# A nanobody against mitochondrial ribosomal protein S7

The target is mitochondrial ribosomal protein S7 from Sinocyclocheilus grahami.

Target sequence: MKRKQVEKYHRSPAAKRLEIECNPYTIFQQALENCKPIIGLASVQKGGKSYQVPVPLTDNRRRFLAMKWLITECRDNKHRRTHMYEKLSQELLAAFANEGNVVKRKHDLHKMAEANRAYAHYRWW

Starting nanobody, numbered sequentially along the chain: QVQLVESGGGLVQAGDSLRLSCAASGRSLIVLSDGWFRQALGKEREFVAVIVSEDGRTYYTDSVKGRFTISRDNAKNTVYLQMNSLKPEDTAVYYCARRAVDEDSDSDKLEATDYWGQGTQVTVSS

In silico complex, binder last:
């Protein structure tokens, strides 16, 4: 991805962070944060039916999913032209810029959770 | 391990009030709802009250509306059932229950599970 120079009085936050940060651990931490979902879906059984309801995620679960999605995306390398370490680097840099397959997966989950908001009934009666 | 422990049961007279408590302990869960059920001798367990974690909405079975109030203290991780104007028909073992998602699961899929306490006896004499 080409870096875009910020005009005279403003730079995009992501481009500025990448230009300043040489520390790979800091880049990794921001990429991971961008991959963490806020809301997930949980299955609730009622009267023999299963409902998918939105749930707020804890920090532990948010981190688990982000890490798992990054690993899964790199494992699903269908084209052997790309080595695993190159695939991981591509995904992390894309995620740092708030883009890429894992960030898209997060957004798709959030869209589903929002669509199911009206069904967030936890009825036992 | 997840534990729910009820307390506050006992023997009271008709018209009295009693407050049940349910203290939750163990590993961290994403709580969807907390509730109270009761089982009278020789009868099926029945729903009494529920409080929804998202917005605090409450629902009650018809026979206790206006007399019982469910509440939750998030800081103490404790759920209460205030029972007023008790009747002999309220005599039962009262169970607290929690519908929650276990965040320690290695599964990609989240499923809600119902957790139950051991029960506390409430006896209302004439």
């Amino acid at each position: 991805m080409k870096r875009k120079q910020v005009e005279k009085y403003h730079r995009s936050p992501a481009a500025k962070r990448l230009e300043i940060e040489c520390n790979p651990y800091t880049i990794f931490q921001q990429a991971l944060e961008n991959c963490k979902p806020i809301i997930g879906l949980a299955s609730v059984q009622k009267g023999g039916k299963s409902y998918q309801v939105p749930v707020p995620l804890t920090d532990n679960r948010r981190r688990f999913l982000a890490m798992k999605w990054l690993i899964t995306e790199c494992r699903d390398n269908k084209h052997r032209r790309t080595h695993m370490y190159e695939k991981l680097s591509q995904e992390l840099l894309a995620a740092f810029a708030n883009e890429g397959n894992v960030v898209k997966r997060k957004h798709d989950l959030h869209k589903m959770a929002e669509a199911n908001r009206a069904y967030a009934h936890y009825r036992w009666w | 391990q997840v534990q729910l422990v009820e307390s506050g049961g006992g023997l009271v007279q008709a018209g009295d009030s009693l407050r049940l408590s349910c203290a939750a302990s163990g590993r961290s869960l994403i709580v969807l709802s907390d509730g109270w059920f009761r089982q009278a001798l020789g009868k099926e367990r029945e729903f009494v009250a529920v409080i929804v974690s998202e917005d605090g909405r409450t629902y009650y079975t018809d026979s206790v509306k206006g007399r019982f109030t469910i509440s939750r203290d998030n800081a103490k991780n404790t759920v209460y059932l205030q029972m007023n104007s008790l009747k002999p028909e309220d005599t039962a073992v009262y169970y607290c229950a929690r519908r929650a998602v276990d965040e320690d699961s290695d599964s990609d899929k989240l499923e809600a599970t119902d957790y139950w306490g051991q029960g506390t006896q409430v006896t209302v004499s004439s």

All structures and binding changes here are computer predictions, not laboratory measurements.

## The target's strands and tryptophan tail

The first mutant carries p.Leu32Arg and p.Leu110Met. In the starting baseline, CDR1 Leu32 rests on target Val55, while CDR3 Leu110 lies against target Ala42 and Arg61 and pairs its backbone with target Ser43. By the model, the mutant is far less likely to bind, and it is dropped. No reliable pose emerges. A charge on a hydrophobic patch is a plausible cause, though neither change is tested alone.

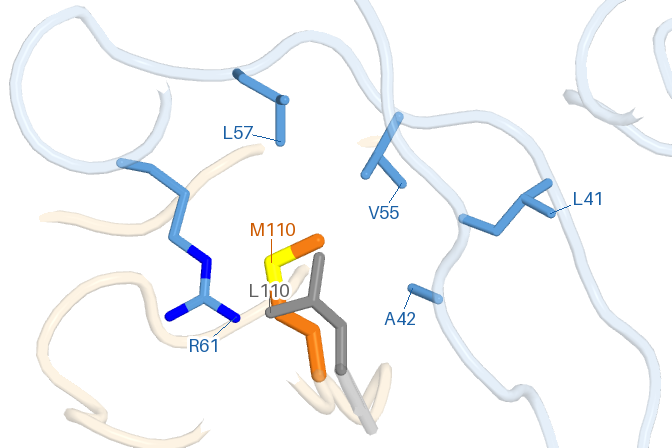
The p.Leu110Met change near target Ala42, Val55 and Arg61, with the old side chain gray, the new one orange and target residues blue. These views use one predicted model apiece and draw its polar contacts as dashes; only those that persist from model to model count as bonds in the text.

In CDR1, p.Ser33Thr and p.Asp34Val replace residues that only graze target Trp124. The mutant performs about the same in silico, so the baseline stays. Thr33 now leans on Trp124 while Val34 remains marginal, suggesting that a little extra packing here adds little.

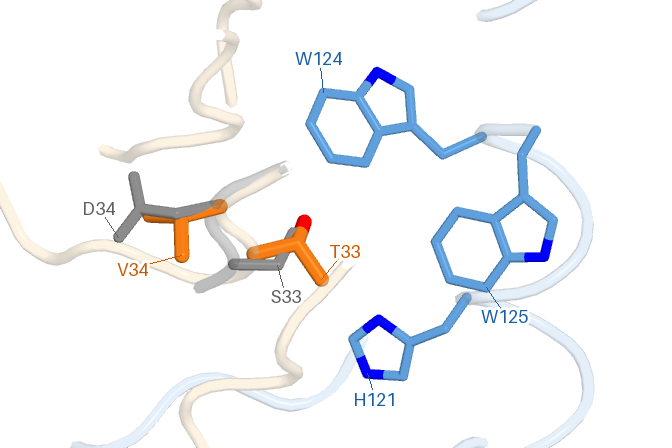
The p.Ser33Thr and p.Asp34Val changes near target His121, Trp124 and Trp125, with the old binder overlaid on the new pose.

The CDR2 changes p.Val50Ile and p.Arg57Tyr affect a valine lying on target Trp124 and Trp125 and an arginine brushing target Ala120 and His121. The modelled interface improves, and this becomes the baseline. Ile50 packs against Trp124, and Tyr57 has no consistent partner in this pose. These contacts do not explain the gain.

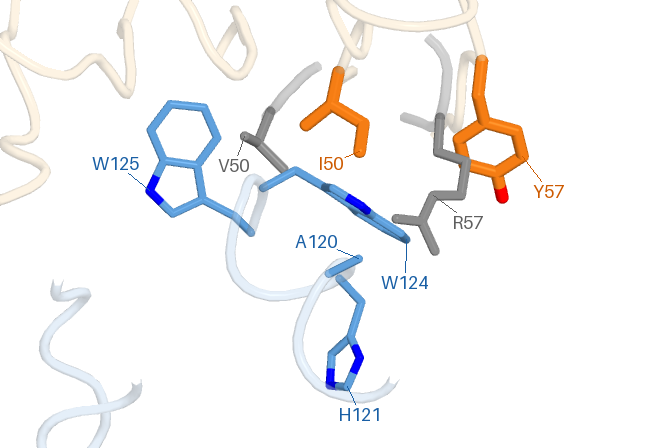
The p.Val50Ile and p.Arg57Tyr changes with target Ala120, His121, Trp124 and Trp125.

## CDR3 between the target's helices and strands

Next come p.Ser105Asp and p.Leu110Pro. Binder Ser105 hydrogen-bonds through its backbone to target Arg61, and Leu110 touches target Ala42, Ser43 and Arg61. The mutant is superior by the score, and both changes are kept. The backbone bonds survive, and binder Ile30, Glu54 and Glu103 gain packing on target Arg61, Pro56 and Asn60, respectively. Proline may stiffen the loop in a useful shape, and aspartate may suit the positively charged surroundings.

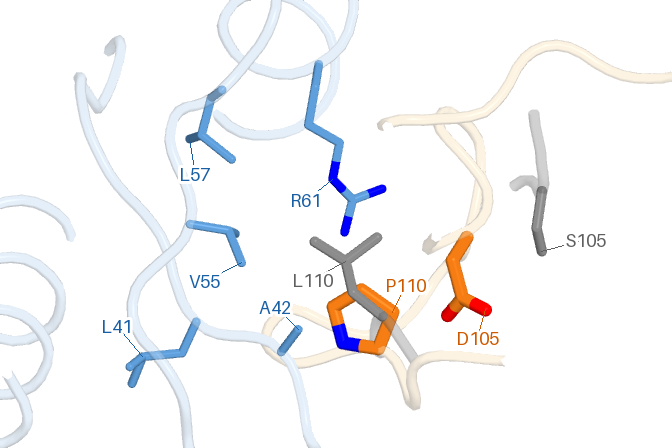
The p.Leu110Pro and p.Ser105Asp changes near target Leu41, Ala42 and Arg61.

The changes p.Asp106Thr and p.Asp108Leu remove acids from CDR3. Asp106 makes a backbone hydrogen bond to target Lys68. Asp108 forms salt bridges with target Lys68 and Arg105, and both packs and hydrogen-bonds with target Trp69. This mutant underperforms badly in silico and is discarded. Neither new residue holds a contact, and the pose shifts, costing binder Leu32 and Ser33 their contacts with target Arg123, and Glu54 its contact with target Pro56. Losing the charge pairing probably unmoors the loop.

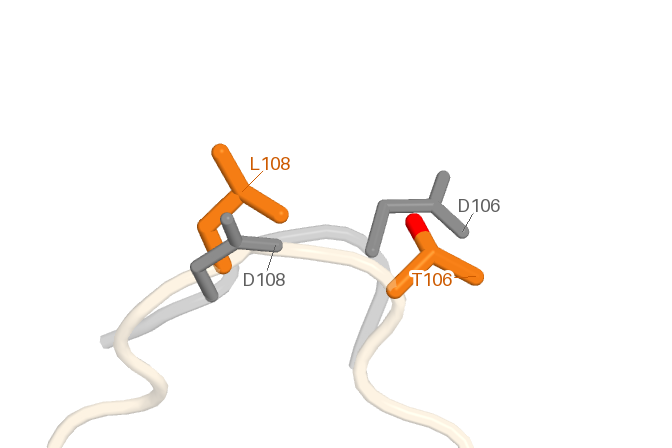
The p.Asp108Leu and p.Asp106Thr changes, with the old binder overlaid on the new pose and no target residue near enough to draw.

With p.Asp104Tyr and p.Lys109Ile, the binder replaces an aspartate that skims target Arg61 and Phe64 and a lysine lying on target Leu41, Gln52 and Met112. The model rates this mutant more likely to bind, making it the baseline. Tyr104 packs on target Asn60 and Phe64 and hydrogen-bonds to Asn60. Ile109 sits against target Leu41, Ala42 and Gln52, and binder Ile30 reaches target Leu57. Both new side chains plausibly cover nonpolar surface better than the charged ones did.

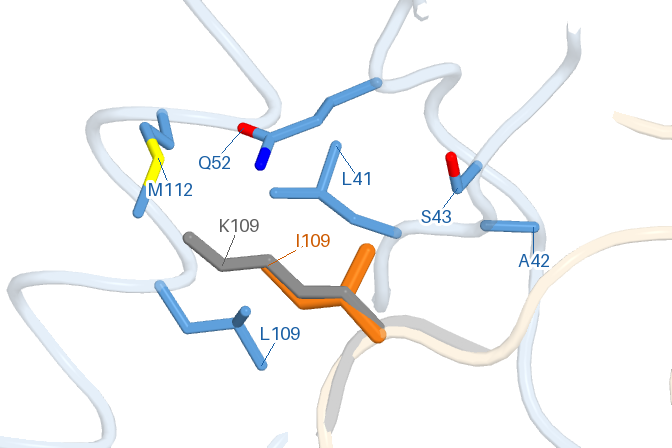
The p.Lys109Ile change among target Leu41, Ala42, Ser43 and Gln52.

Another mutant pairs p.Ile50Met with p.Glu111Leu. In the current baseline, Ile50 touches both target Trp124 and Trp125, while CDR3 Glu111 just reaches target Ser43 and Gln45. The score is essentially level, and neither change is kept. Met50 retains both tryptophans, and Leu111 packs on Ser43 and Gln45. Elsewhere, binder Tyr59 bonds to target His121, but framework Phe37 loses target Trp125. Position 50 seems to tolerate different aliphatic shapes.

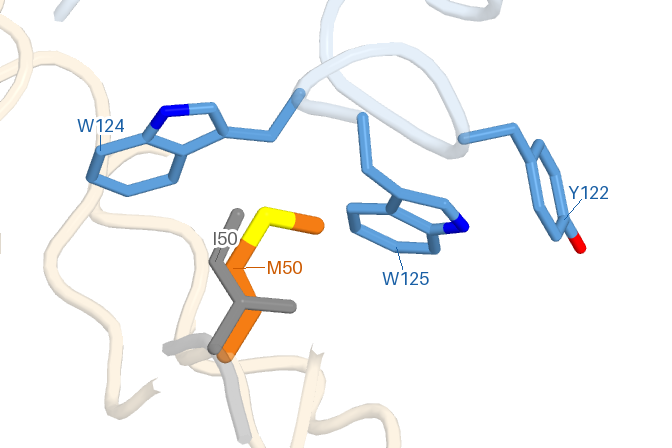
The p.Ile50Met change beside target Tyr122, Trp124 and Trp125.

The pair p.Asp108Ser and p.Ala112Ile alters the aspartate bridging target Lys68 and Arg105 and a CDR3 alanine backbone-paired with target Ser43. The modelled interface deteriorates, so the baseline stands. Ser108 still hydrogen-bonds to target Trp69 but has no salt bridges. Ile112 keeps the backbone bond and adds packing on target Ala42 and Val44, which apparently cannot offset the missing charge.

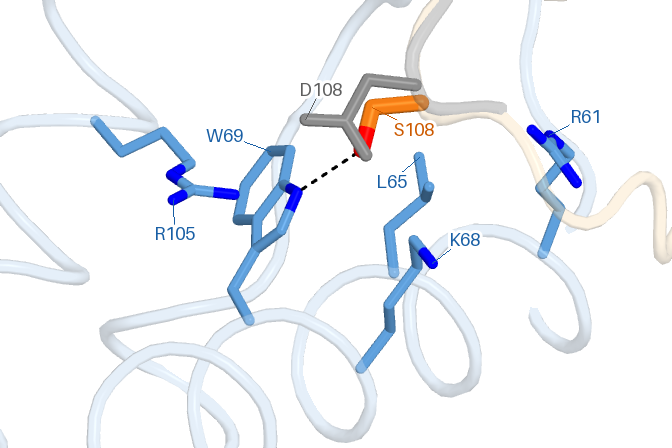
The p.Asp108Ser change among target Lys68, Trp69 and Arg105.

In the mutant with p.Tyr104Leu and p.Pro110Ile, the binder gives up the ring on target Asn60 and Phe64 and the proline paired with target Ser43. It is inferior by the score and is set aside. Leu104 keeps only Phe64, although binder Glu103 picks up a hydrogen bond to Asn60. Ile110 preserves the backbone pairing and touches target Arg61. Losing either tyrosine's reach or proline's rigidity could be responsible.

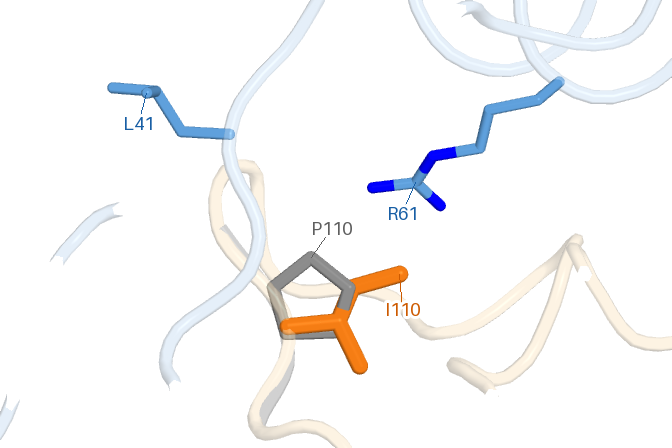
The p.Pro110Ile change near target Leu41 and Arg61.

The changes p.Tyr104Trp and p.Ile109Pro replace that same tyrosine and the isoleucine resting on target Leu41, Ala42 and Gln52. Binding becomes less likely by the model, and the baseline is retained. Trp104 packs on Asn60 and Phe64 without the hydrogen bond, and Pro109 loses Ala42. Binder Asp106 takes over the salt bridge to target Lys68 from Asp108, which also stops packing on target Trp69, while Ser107 loses its bond to target Arg61. The added proline may distort this stretch, though the tryptophan could also contribute.

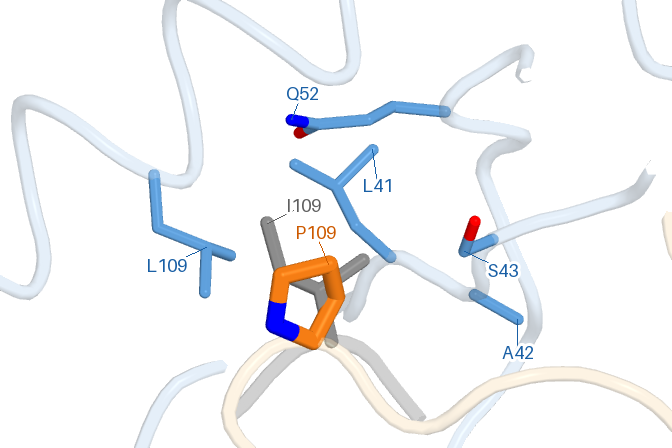
The p.Ile109Pro change beside target Leu41, Ala42 and Gln52.

## The CDR loops around target Arg61 and Trp124

The binder's glutamates are the sites of p.Glu54Pro and p.Glu103Asp. CDR2 Glu54 forms a salt bridge with target Arg117 and touches target Ala120. CDR3 Glu103 hydrogen-bonds to target Thr58, packs on Thr58 and Asn60, and bonds through its backbone to target Arg61. The mutant underperforms in silico and is not kept. Pro54 touches target Pro56 instead, and the shorter Asp103 holds only Thr58. Lost charge and lost reach are both plausible costs.

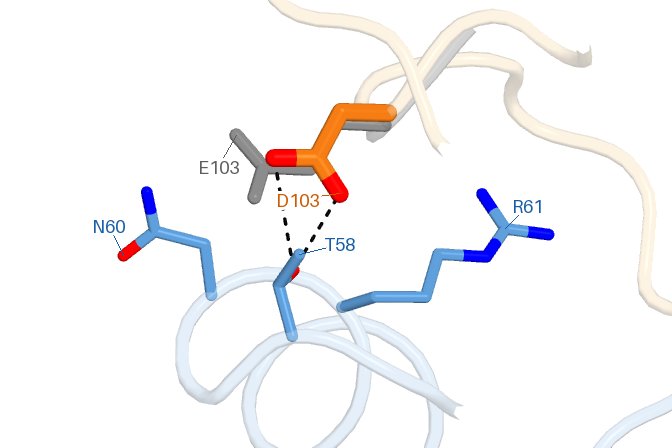
The p.Glu103Asp change with target Thr58, Asn60 and Arg61.

Next, p.Ser33Trp enlarges a CDR1 residue at the edge of target Trp124, and p.Arg99Val shortens a CDR3 residue lying on target Val44 and Trp124. The modelled interface is neither better nor worse, leaving the baseline in place. Trp33 packs on target Trp124 and Trp125, but Val99 has no lasting contact and binder Ile50 loses Trp124. The gains and losses may simply cancel.

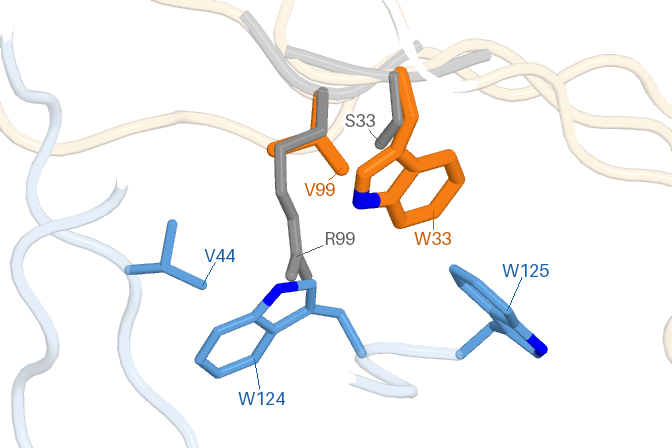
The p.Ser33Trp and p.Arg99Val changes around target Val44, Trp124 and Trp125.

In CDR3, p.Asp102Glu lengthens a residue that only brushes target Arg61, while p.Pro110Glu replaces the proline opposite target Ser43. By the score the mutant is inferior, and it is dropped. Glu102 remains peripheral and Glu110 keeps the backbone bond, so the contacts offer no explanation. A more flexible loop is one possibility.

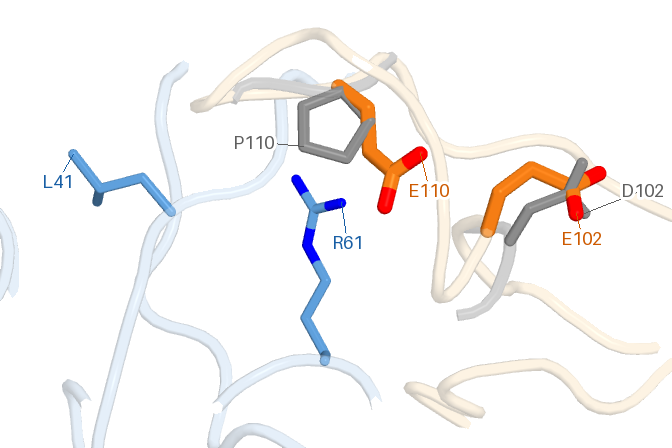
The p.Pro110Glu and p.Asp102Glu changes near target Leu41 and Arg61.

The combination of p.Asp108Arg and p.Pro110Thr reverses the charge facing target Lys68 and Arg105 and replaces the proline paired with target Ser43. This mutant is much less likely to bind, by the model, and is discarded. It has no dependable pose. Repulsion between Arg108 and the basic target residues is the likeliest reason, although the loss of proline may add to it.

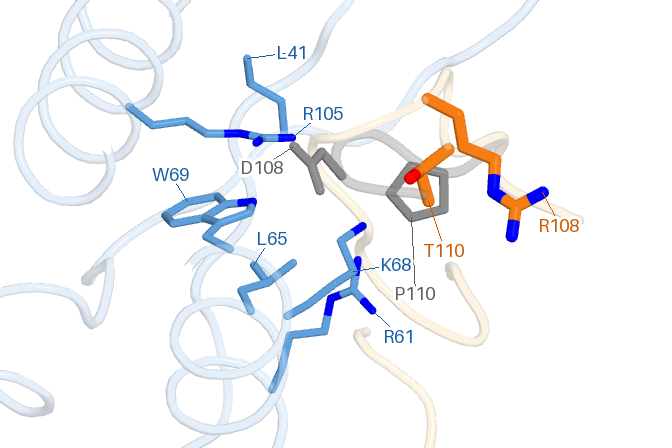
The p.Asp108Arg and p.Pro110Thr changes overlaid on the baseline pose, near target Lys68, Trp69 and Arg105.

The changes p.Val31Met and p.Ser107Asp involve a CDR1 valine grazing target Val55 and a CDR3 serine whose backbone bonds to target Arg61. The modelled interface deteriorates, and the baseline holds. Met31 only skims target Val55 and Pro56, and Asp107 keeps the backbone bond. Binder Ile30 loses target Leu57, and Glu103 loses target Asn60. Small gains appear elsewhere, and the cause is unclear, but another acid in this acidic loop may disturb its fit.

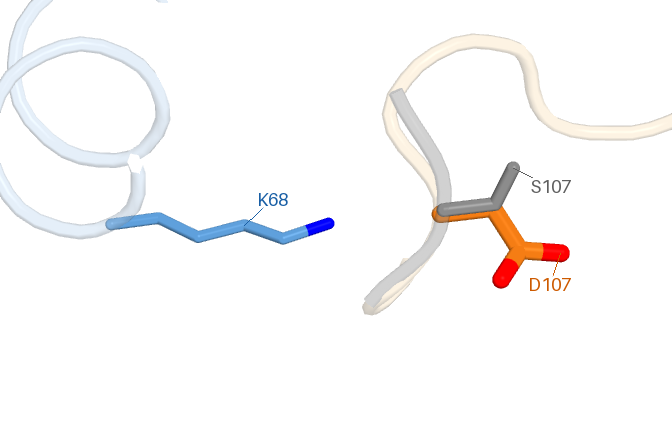
The p.Ser107Asp change near target Lys68.

## The whole interface

The best design carries p.Val50Ile, p.Arg57Tyr, p.Asp104Tyr, p.Ser105Asp, p.Lys109Ile and p.Leu110Pro. It far outperforms the starting nanobody in silico, and its interface is predicted with confidence.

Final sequence: QVQLVESGGGLVQAGDSLRLSCAASGRSLIVLSDGWFRQALGKEREFVAIIVSEDGYTYYTDSVKGRFTISRDNAKNTVYLQMNSLKPEDTAVYYCARRAVDEYDDSDIPEATDYWGQGTQVTVSS

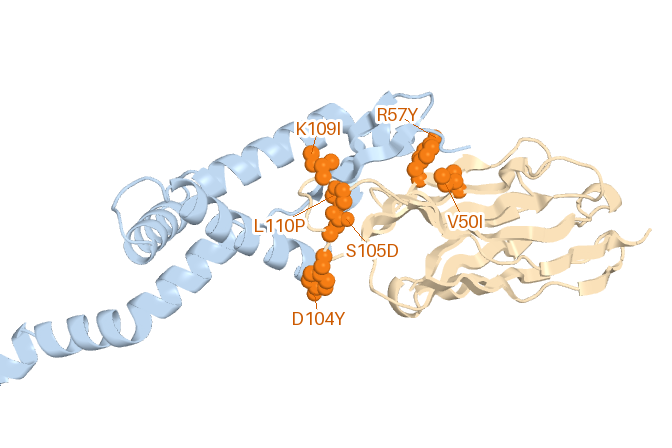
The final complex, with the target pale blue, the binder pale orange and side chains that differ from the start as orange spheres.

Because the changes come in pairs, individual preferences are inferred. The predictions most clearly favor aspartate at binder position 108, facing target Lys68, Trp69 and Arg105. They also favor tyrosine at binder 104 against target Asn60 and Phe64, and glutamates at binder 54 and 103, reaching target Arg117 and Thr58, respectively. Backbone groups of binder 103, 105 and 107 hold target Arg61.

Along the target's strands, the model prefers isoleucine at binder 109 and proline at 110, with the backbones of 110 and 112 bonded to target Ser43. Binder Ile30 and Leu32 provide hydrophobic cover around target Val55. Target Trp124 and Trp125 sit against nonpolar surface from binder Phe37, Phe47 and Ile50, while binder Tyr57 lies on target His121 in the final model.

The predictions argue against neutralizing or reversing the charge at binder 108, putting arginine at 32 or proline at 109, and replacing Tyr104 or Pro110. Extra packing at binder 33, 111 or 112 brings no predicted net gain in the combinations tried.